The target is a glycoside hydrolase family 97 C-terminal domain-containing protein from Bacteroidota.

Target sequence: MDISKINPNNHSHVNSTLANQLALYVTMYSPLQMAADLPENYDRFPDAFQFIKDVAIDWERSIYVEAEPGQYITIARKAKESQDWYVGNVNGNDGRNSTLSLKFLDEGKSYLATVYMDGPDADYKLNPQSYKIVSGRVDSKTVLKLHSAVAGGYAISIKALNDVQQAKKVKKLKLK

Starting nanobody binder, numbered sequentially along the chain: EVQLVESGGGLVQAGGSLRLSCVASGITVKNYFLAWYRQPPGNERDWVATIYGDLLWYADSVKGRFTVSRDNAKNTLYLQMNSLEPEDTATYYCWDLFNQIWGQGTLVTVSS

All structures and binding effects here are computed, not measured.

Carrying glycine 53 to alanine in CDR2 and phenylalanine 98 to tyrosine in CDR3, the binder is predicted to bind far more weakly than the baseline, initially the starting design. The mutant has no reliable placement. Gly53 only grazes target Tyr29, whereas Phe98 rests against target Leu24, Thr27, Met28 and Val90. A hydroxyl may be costly in that largely nonpolar patch, but the swaps are not separated.

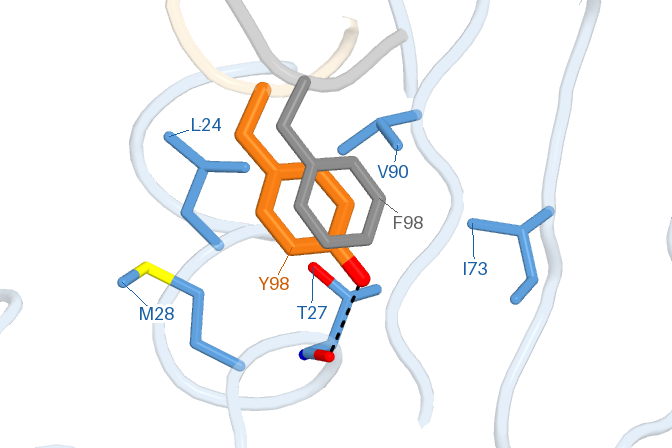
Phenylalanine 98 to tyrosine near target Leu24, Met28 and Val90, with the old side chain gray, the new one orange and target residues blue. These views use one predicted model apiece and draw its polar contacts as dashes; the discussion ignores those that don't recur across predictions.

The modeled complex suggests that glycine 53 to glutamate with leucine 55 to tyrosine, both in CDR2, loosens binding relative to the baseline. Glu53 gains a hydrogen bond to target Tyr64 and a salt bridge with target Arg77, while Tyr55 lies against Tyr64 as leucine did. However, target Tyr29 loses its backbone hydrogen bond with binder Asn31 and its packing with binder Tyr52, which may outweigh those gains.

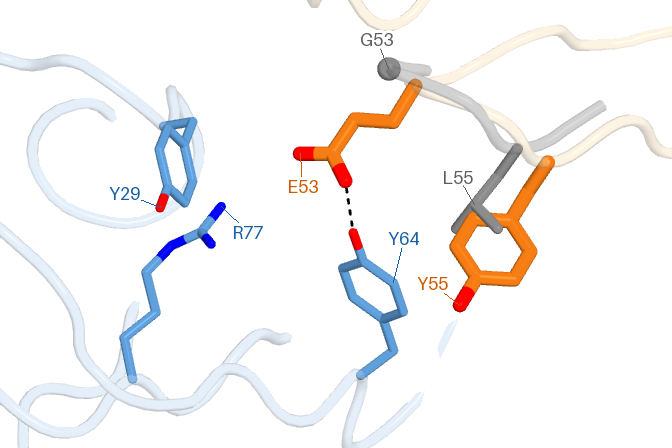
Glycine 53 to glutamate and leucine 55 to tyrosine, with target Tyr29, Tyr64 and Arg77.

Phenylalanine 33 to tyrosine in CDR1 with glutamine 100 to glutamate in CDR3 is predicted to be strongly unfavorable, leaving no dependable pose. In the baseline, Phe33 covers target Pro69 and Ile73, and Gln100 touches target Asn15 and Ala151 and hydrogen-bonds to the backbone of target Asn91. Tyrosine may crowd its site, and glutamate lacks the amide that can donate to a backbone carbonyl.

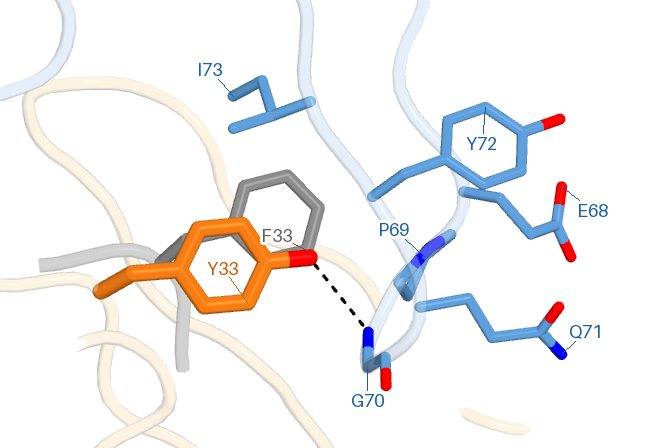
Phenylalanine 33 to tyrosine beside target Pro69, Gly70 and Ile73.

Phenylalanine 33 to leucine with asparagine 99 to alanine in CDR3 raises predicted affinity, and both swaps enter the baseline. Leu33 keeps target Ile73 but releases Pro69, and Ala99 retains the backbone hydrogen bond to target Asn15. Binder Trp95 gains a hydrogen bond to the backbone of target Gly70 and binder Phe98 reaches Ile73, although binder Tyr37 stops packing against Gly70. The smaller side chains may let their neighbors settle closer.

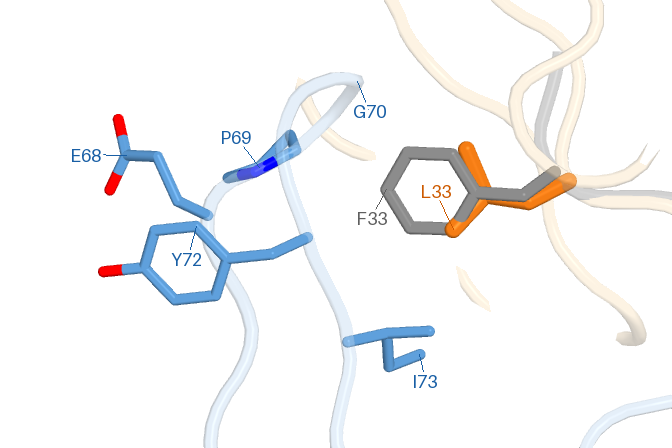
Phenylalanine 33 to leucine beside target Pro69, Gly70 and Ile73.

With tyrosine 32 to lysine in CDR1 and glycine 53 to serine, the binder forms a much weaker predicted interaction than the baseline and has no trustworthy orientation. Tyr32 lies against target Met28, and a flexible, charged lysine may be a poor substitute for a ring there. Serine adds a small polar group where glycine hardly meets target Tyr29.

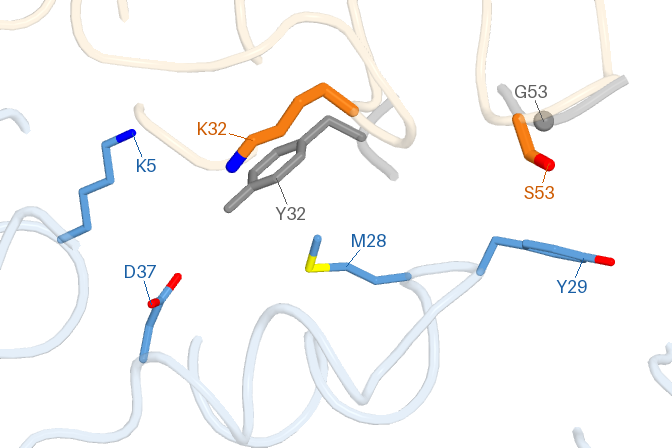
Tyrosine 32 to lysine and glycine 53 to serine, with target Met28, Tyr29 and Asp37.

Modeling suggests that asparagine 31 to glutamine in CDR1 with tyrosine 52 to isoleucine in CDR2 greatly loosens binding, and the placement becomes uncertain. Baseline Asn31 pairs with target Tyr29 through the backbone, which glutamine could also do. Tyr52 packs against target Tyr29, Tyr64, Ile73 and Ile75 and hydrogen-bonds to target Arg77 and the Thr27 backbone. Isoleucine has neither its ring nor its hydroxyl, making this the likelier cause.

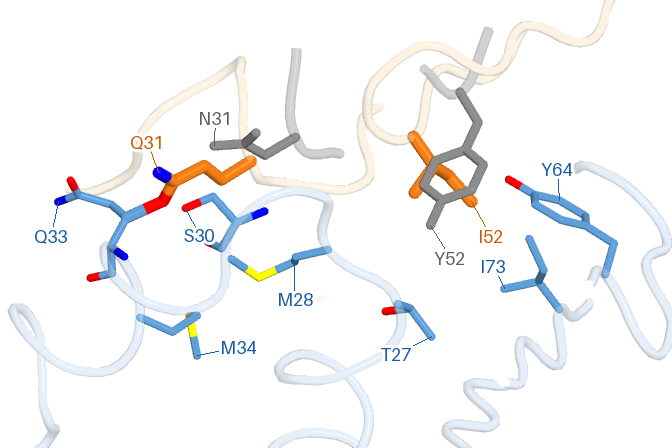
Tyrosine 52 to isoleucine and asparagine 31 to glutamine, with target Thr27, Ser30, Tyr64 and Ile73.

Asparagine 31 to aspartate with leucine 97 to aspartate in CDR3 is computed to be highly unfavorable, with no credible complex. Leu97 sits against the target strand residues Gln71, Tyr72 and Val90, where a carboxylate would probably shed water without compensation. The additional charge at binder position 31 may also contribute.

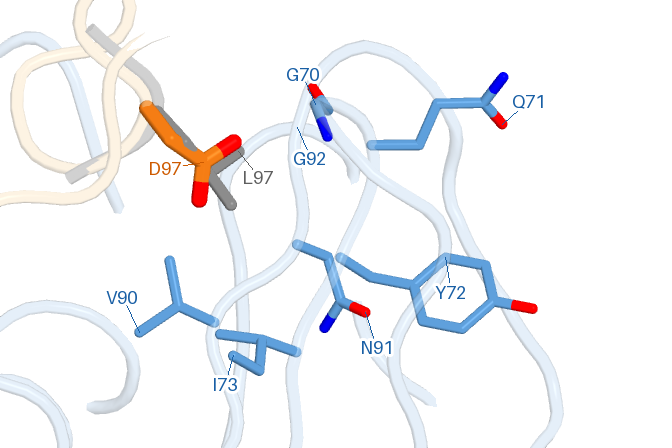
Leucine 97 to aspartate, overlaid on the earlier design's pose, near target Gln71, Tyr72 and Val90.

Glycine 53 to serine with glutamine 100 to glutamate sharply lowers predicted affinity, and no clear pose emerges. Glutamate again puts a charge where Gln100 bonds to the backbone of target Asn91. Each swap has already appeared in a poorly scoring pair, so this mutant cannot distinguish them.

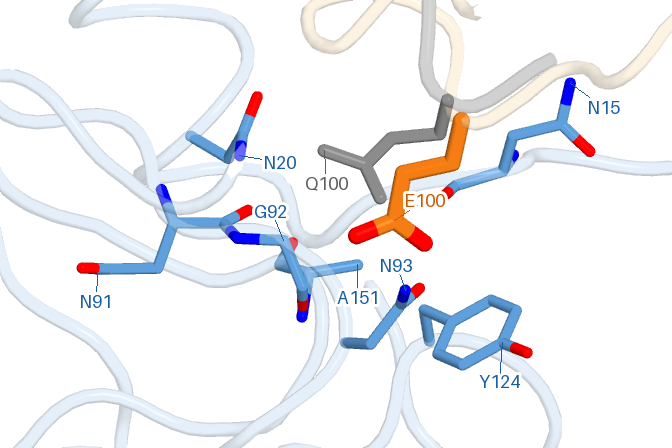
Glutamine 100 to glutamate, overlaid on the earlier design's pose, near target Asn15, Asn91 and Ala151.

Carrying lysine 30 to isoleucine in CDR1 and glycine 53 to serine, the binder roughly matches the baseline in predicted binding, and neither swap is kept. Ile30, like lysine, only brushes target Tyr29, while Ser53 now packs against it. Serine is thus tolerated here, which points toward binder Lys32 and Glu100 as the liabilities in its earlier pairings.

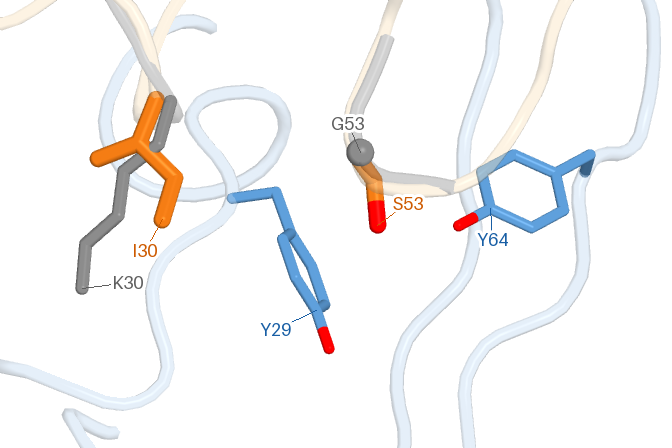
Lysine 30 to isoleucine and glycine 53 to serine, with target Tyr29 and Tyr64.

The model suggests that glycine 26 to histidine in CDR1 with threonine 50 to tyrosine in CDR2 loosens binding severely, leaving the arrangement unresolved. Thr50 lies against target Pro69, where a bulky ring may not fit. Gly26 has no persistent target contact, though replacing it could alter the loop's shape.

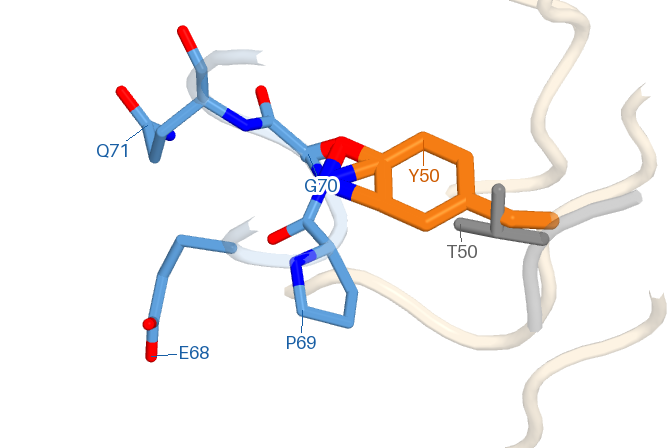
Threonine 50 to tyrosine beside target Glu68, Pro69, Gly70 and Gln71.

Tyrosine 32 to tryptophan with leucine 97 to phenylalanine is predicted to be very unfavorable, and the binder finds no definite position. Both swaps enlarge side chains that already touch the target, at Met28 and at Gln71, Tyr72 and Val90 respectively. Either site may lack room for more bulk.

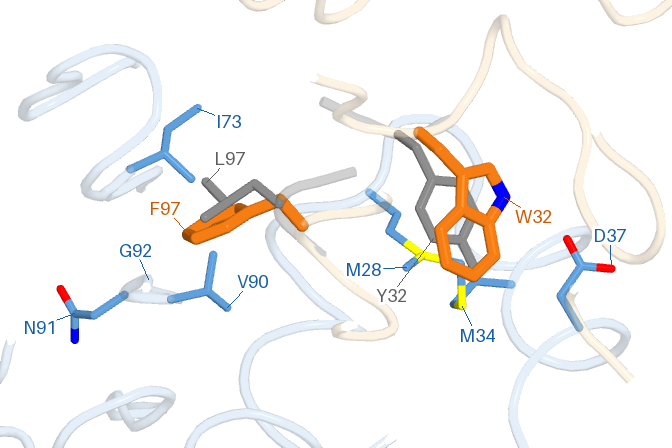
Leucine 97 to phenylalanine and tyrosine 32 to tryptophan, with target Met28, Ile73 and Val90.

Asparagine 31 to glutamine with tyrosine 32 to histidine raises predicted affinity, and both join the baseline. Gln31 keeps the backbone pairing with target Tyr29, packs against target Met28 and Ser30, and adds hydrogen bonds to Ser30 and the backbone of Tyr29 and Ser30. His32 preserves the Met28 contact with a smaller ring. Glutamine's longer reach plausibly helps, though the swaps share the credit, and its tolerance here further implicates binder Ile52 in the earlier loss.

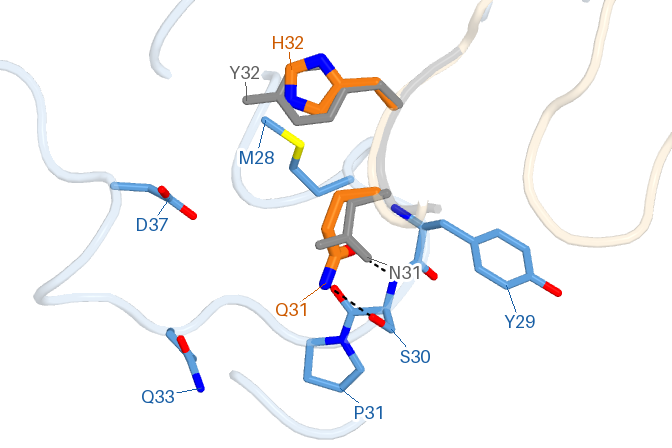
Asparagine 31 to glutamine and tyrosine 32 to histidine, with target Met28, Tyr29 and Ser30.

Bearing leucine 55 to threonine and glutamine 100 to phenylalanine, the binder forms a stronger predicted interaction than the baseline, and both swaps are carried forward. Thr55 still packs against target Tyr64 and now also hydrogen-bonds to it. Phe100 gives up the bond to target Asn91 but extends its contacts from target Asn15 and Ala151 to Gly92, Asn93, Tyr124 and Val150. Binder Tyr37 also regains its packing against target Gly70. Broader burial among these target loops may more than repay the lost bond.

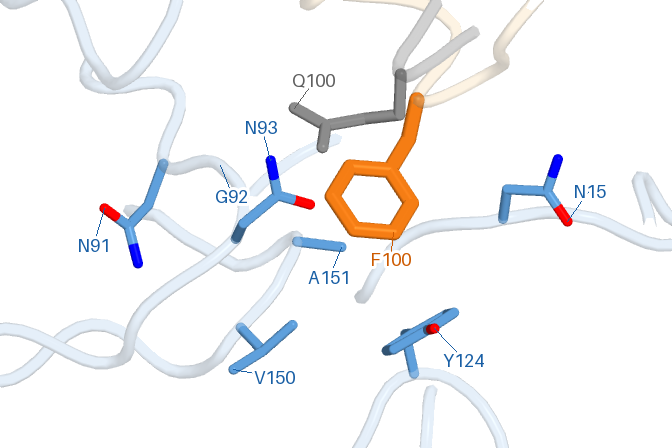
Glutamine 100 to phenylalanine among target Asn15, Gly92, Asn93, Tyr124, Val150 and Ala151.

The modeled complex suggests that glycine 53 to isoleucine with aspartate 54 to asparagine in CDR2 leaves binding about the same, so the baseline stands. Ile53 gains packing against target Tyr29, but Asn54 loses aspartate's hydrogen bond to that residue, and binder Tyr37 no longer packs against target Gly70. These changes may cancel.

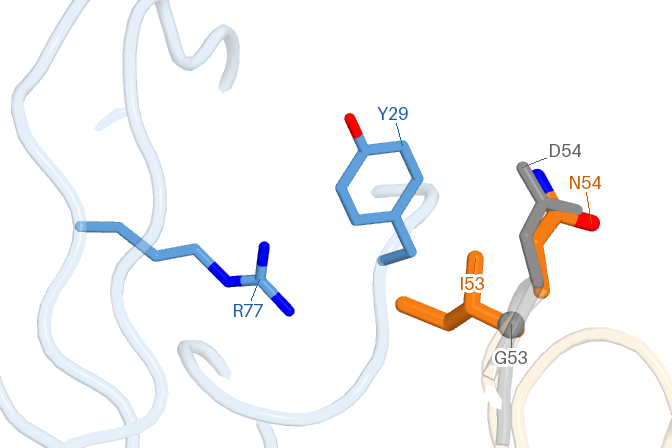
Glycine 53 to isoleucine and aspartate 54 to asparagine, with target Tyr29 and Arg77.

Phenylalanine 98 to aspartate with phenylalanine 100 to tyrosine is strongly unfavorable in the prediction, yielding no convincing pose. Aspartate puts a charge where a ring spans target Leu24, Thr27, Met28, Ile73 and Val90, probably the greater disruption. The effect of the hydroxyl at binder position 100 cannot be separated from it.

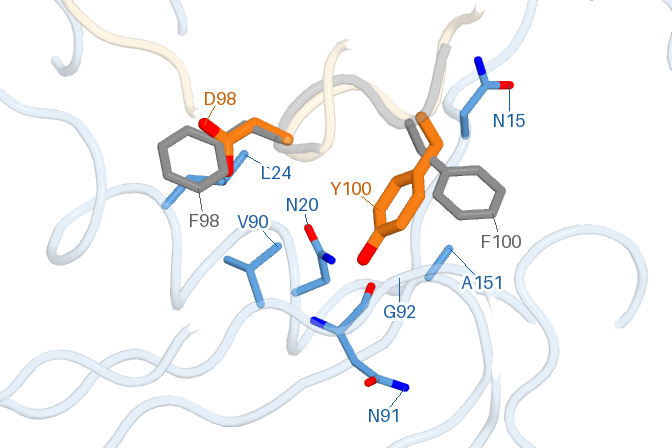
Phenylalanine 100 to tyrosine and phenylalanine 98 to aspartate, overlaid on the earlier design's pose, near target Asn15, Leu24 and Val90.

Leucine 97 to methionine with phenylalanine 98 to glutamine greatly lowers predicted affinity, again without a reliable placement. Methionine keeps a nonpolar group beside target Tyr72 and Val90, but glutamine brings a polar amide to the neighboring hydrophobic patch. Every replacement of binder Phe98 adds polarity and accompanies a large loss, suggesting a need for a nonpolar side chain, although none is tested alone.

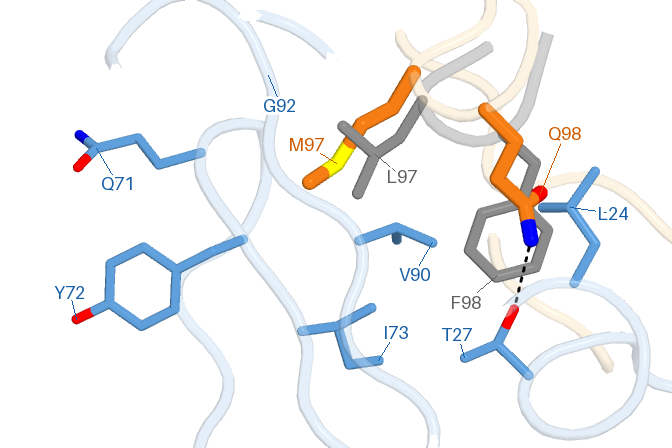
Phenylalanine 98 to glutamine and leucine 97 to methionine, with target Leu24, Tyr72, Ile73 and Val90.

Carrying aspartate 54 to valine and alanine 99 to proline, the binder is expected to bind far more weakly than the baseline, with no well-defined complex. Valine cannot make Asp54's hydrogen bond to target Tyr29, but the Asn54 mutant loses it with little net effect. Ala99 by now scarcely touches target Asn15, so contacts explain little. Proline may instead distort CDR3 between binder Phe98 and Phe100.

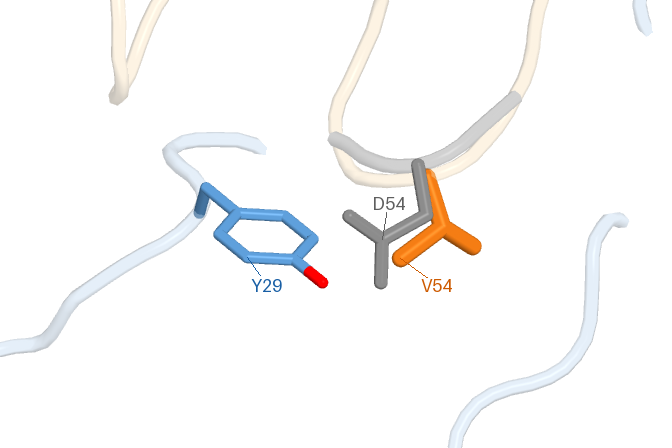
Aspartate 54 to valine, overlaid on the earlier design's pose, beside target Tyr29.

The best design overall carries asparagine 31 to glutamine, tyrosine 32 to histidine, phenylalanine 33 to leucine, leucine 55 to threonine, asparagine 99 to alanine and glutamine 100 to phenylalanine. It is predicted to bind far better than the starting design, with a confidently modeled interface.

Final sequence: EVQLVESGGGLVQAGGSLRLSCVASGITVKQHLLAWYRQPPGNERDWVATIYGDTLWYADSVKGRFTVSRDNAKNTLYLQMNSLEPEDTATYYCWDLFAFIWGQGTLVTVSS

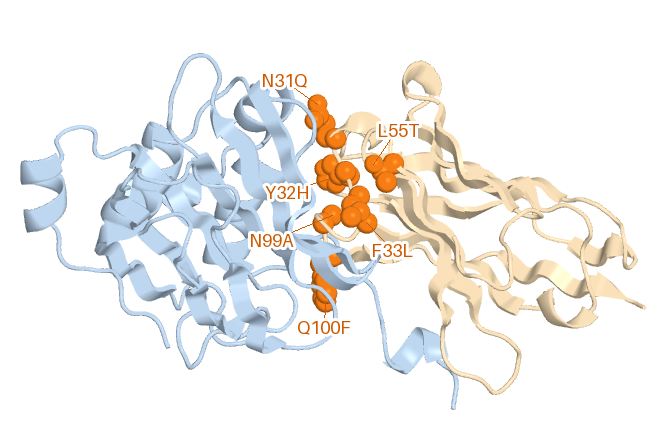
The whole final complex, with the target pale blue, the binder pale orange and side chains that differ from the start as orange spheres.

Against this target, the predictions favor a nonpolar CDR3 surface: binder Leu97 against target Tyr72 and Val90, Phe98 in the patch around target Leu24, Met28 and Ile73, and Phe100 among the loops bearing target Asn15, Tyr124 and Val150. In CDR2, they favor Tyr52 for both its ring and its hydroxyl, and a small hydroxyl-bearing Thr55 beside target Tyr64. In CDR1, they favor the long amide of Gln31 along target Tyr29 and Ser30, a compact ring at position 32 on target Met28, and leucine at 33 on target Ile73. Binder Tyr37, Trp47, Thr50, Trp57 and Trp95 hold the target's Pro69–Gly70 loop, while binder positions 30 and 53 tolerate some neutral substitutions.

The predictions disfavor acidic residues at binder positions 97, 98 and 100, added polarity at 98, lysine at 32, extra bulk at 32, 33, 50 or 97, loss of Tyr52, and proline at 99. Because every mutant pairs two swaps, these individual preferences remain inferences.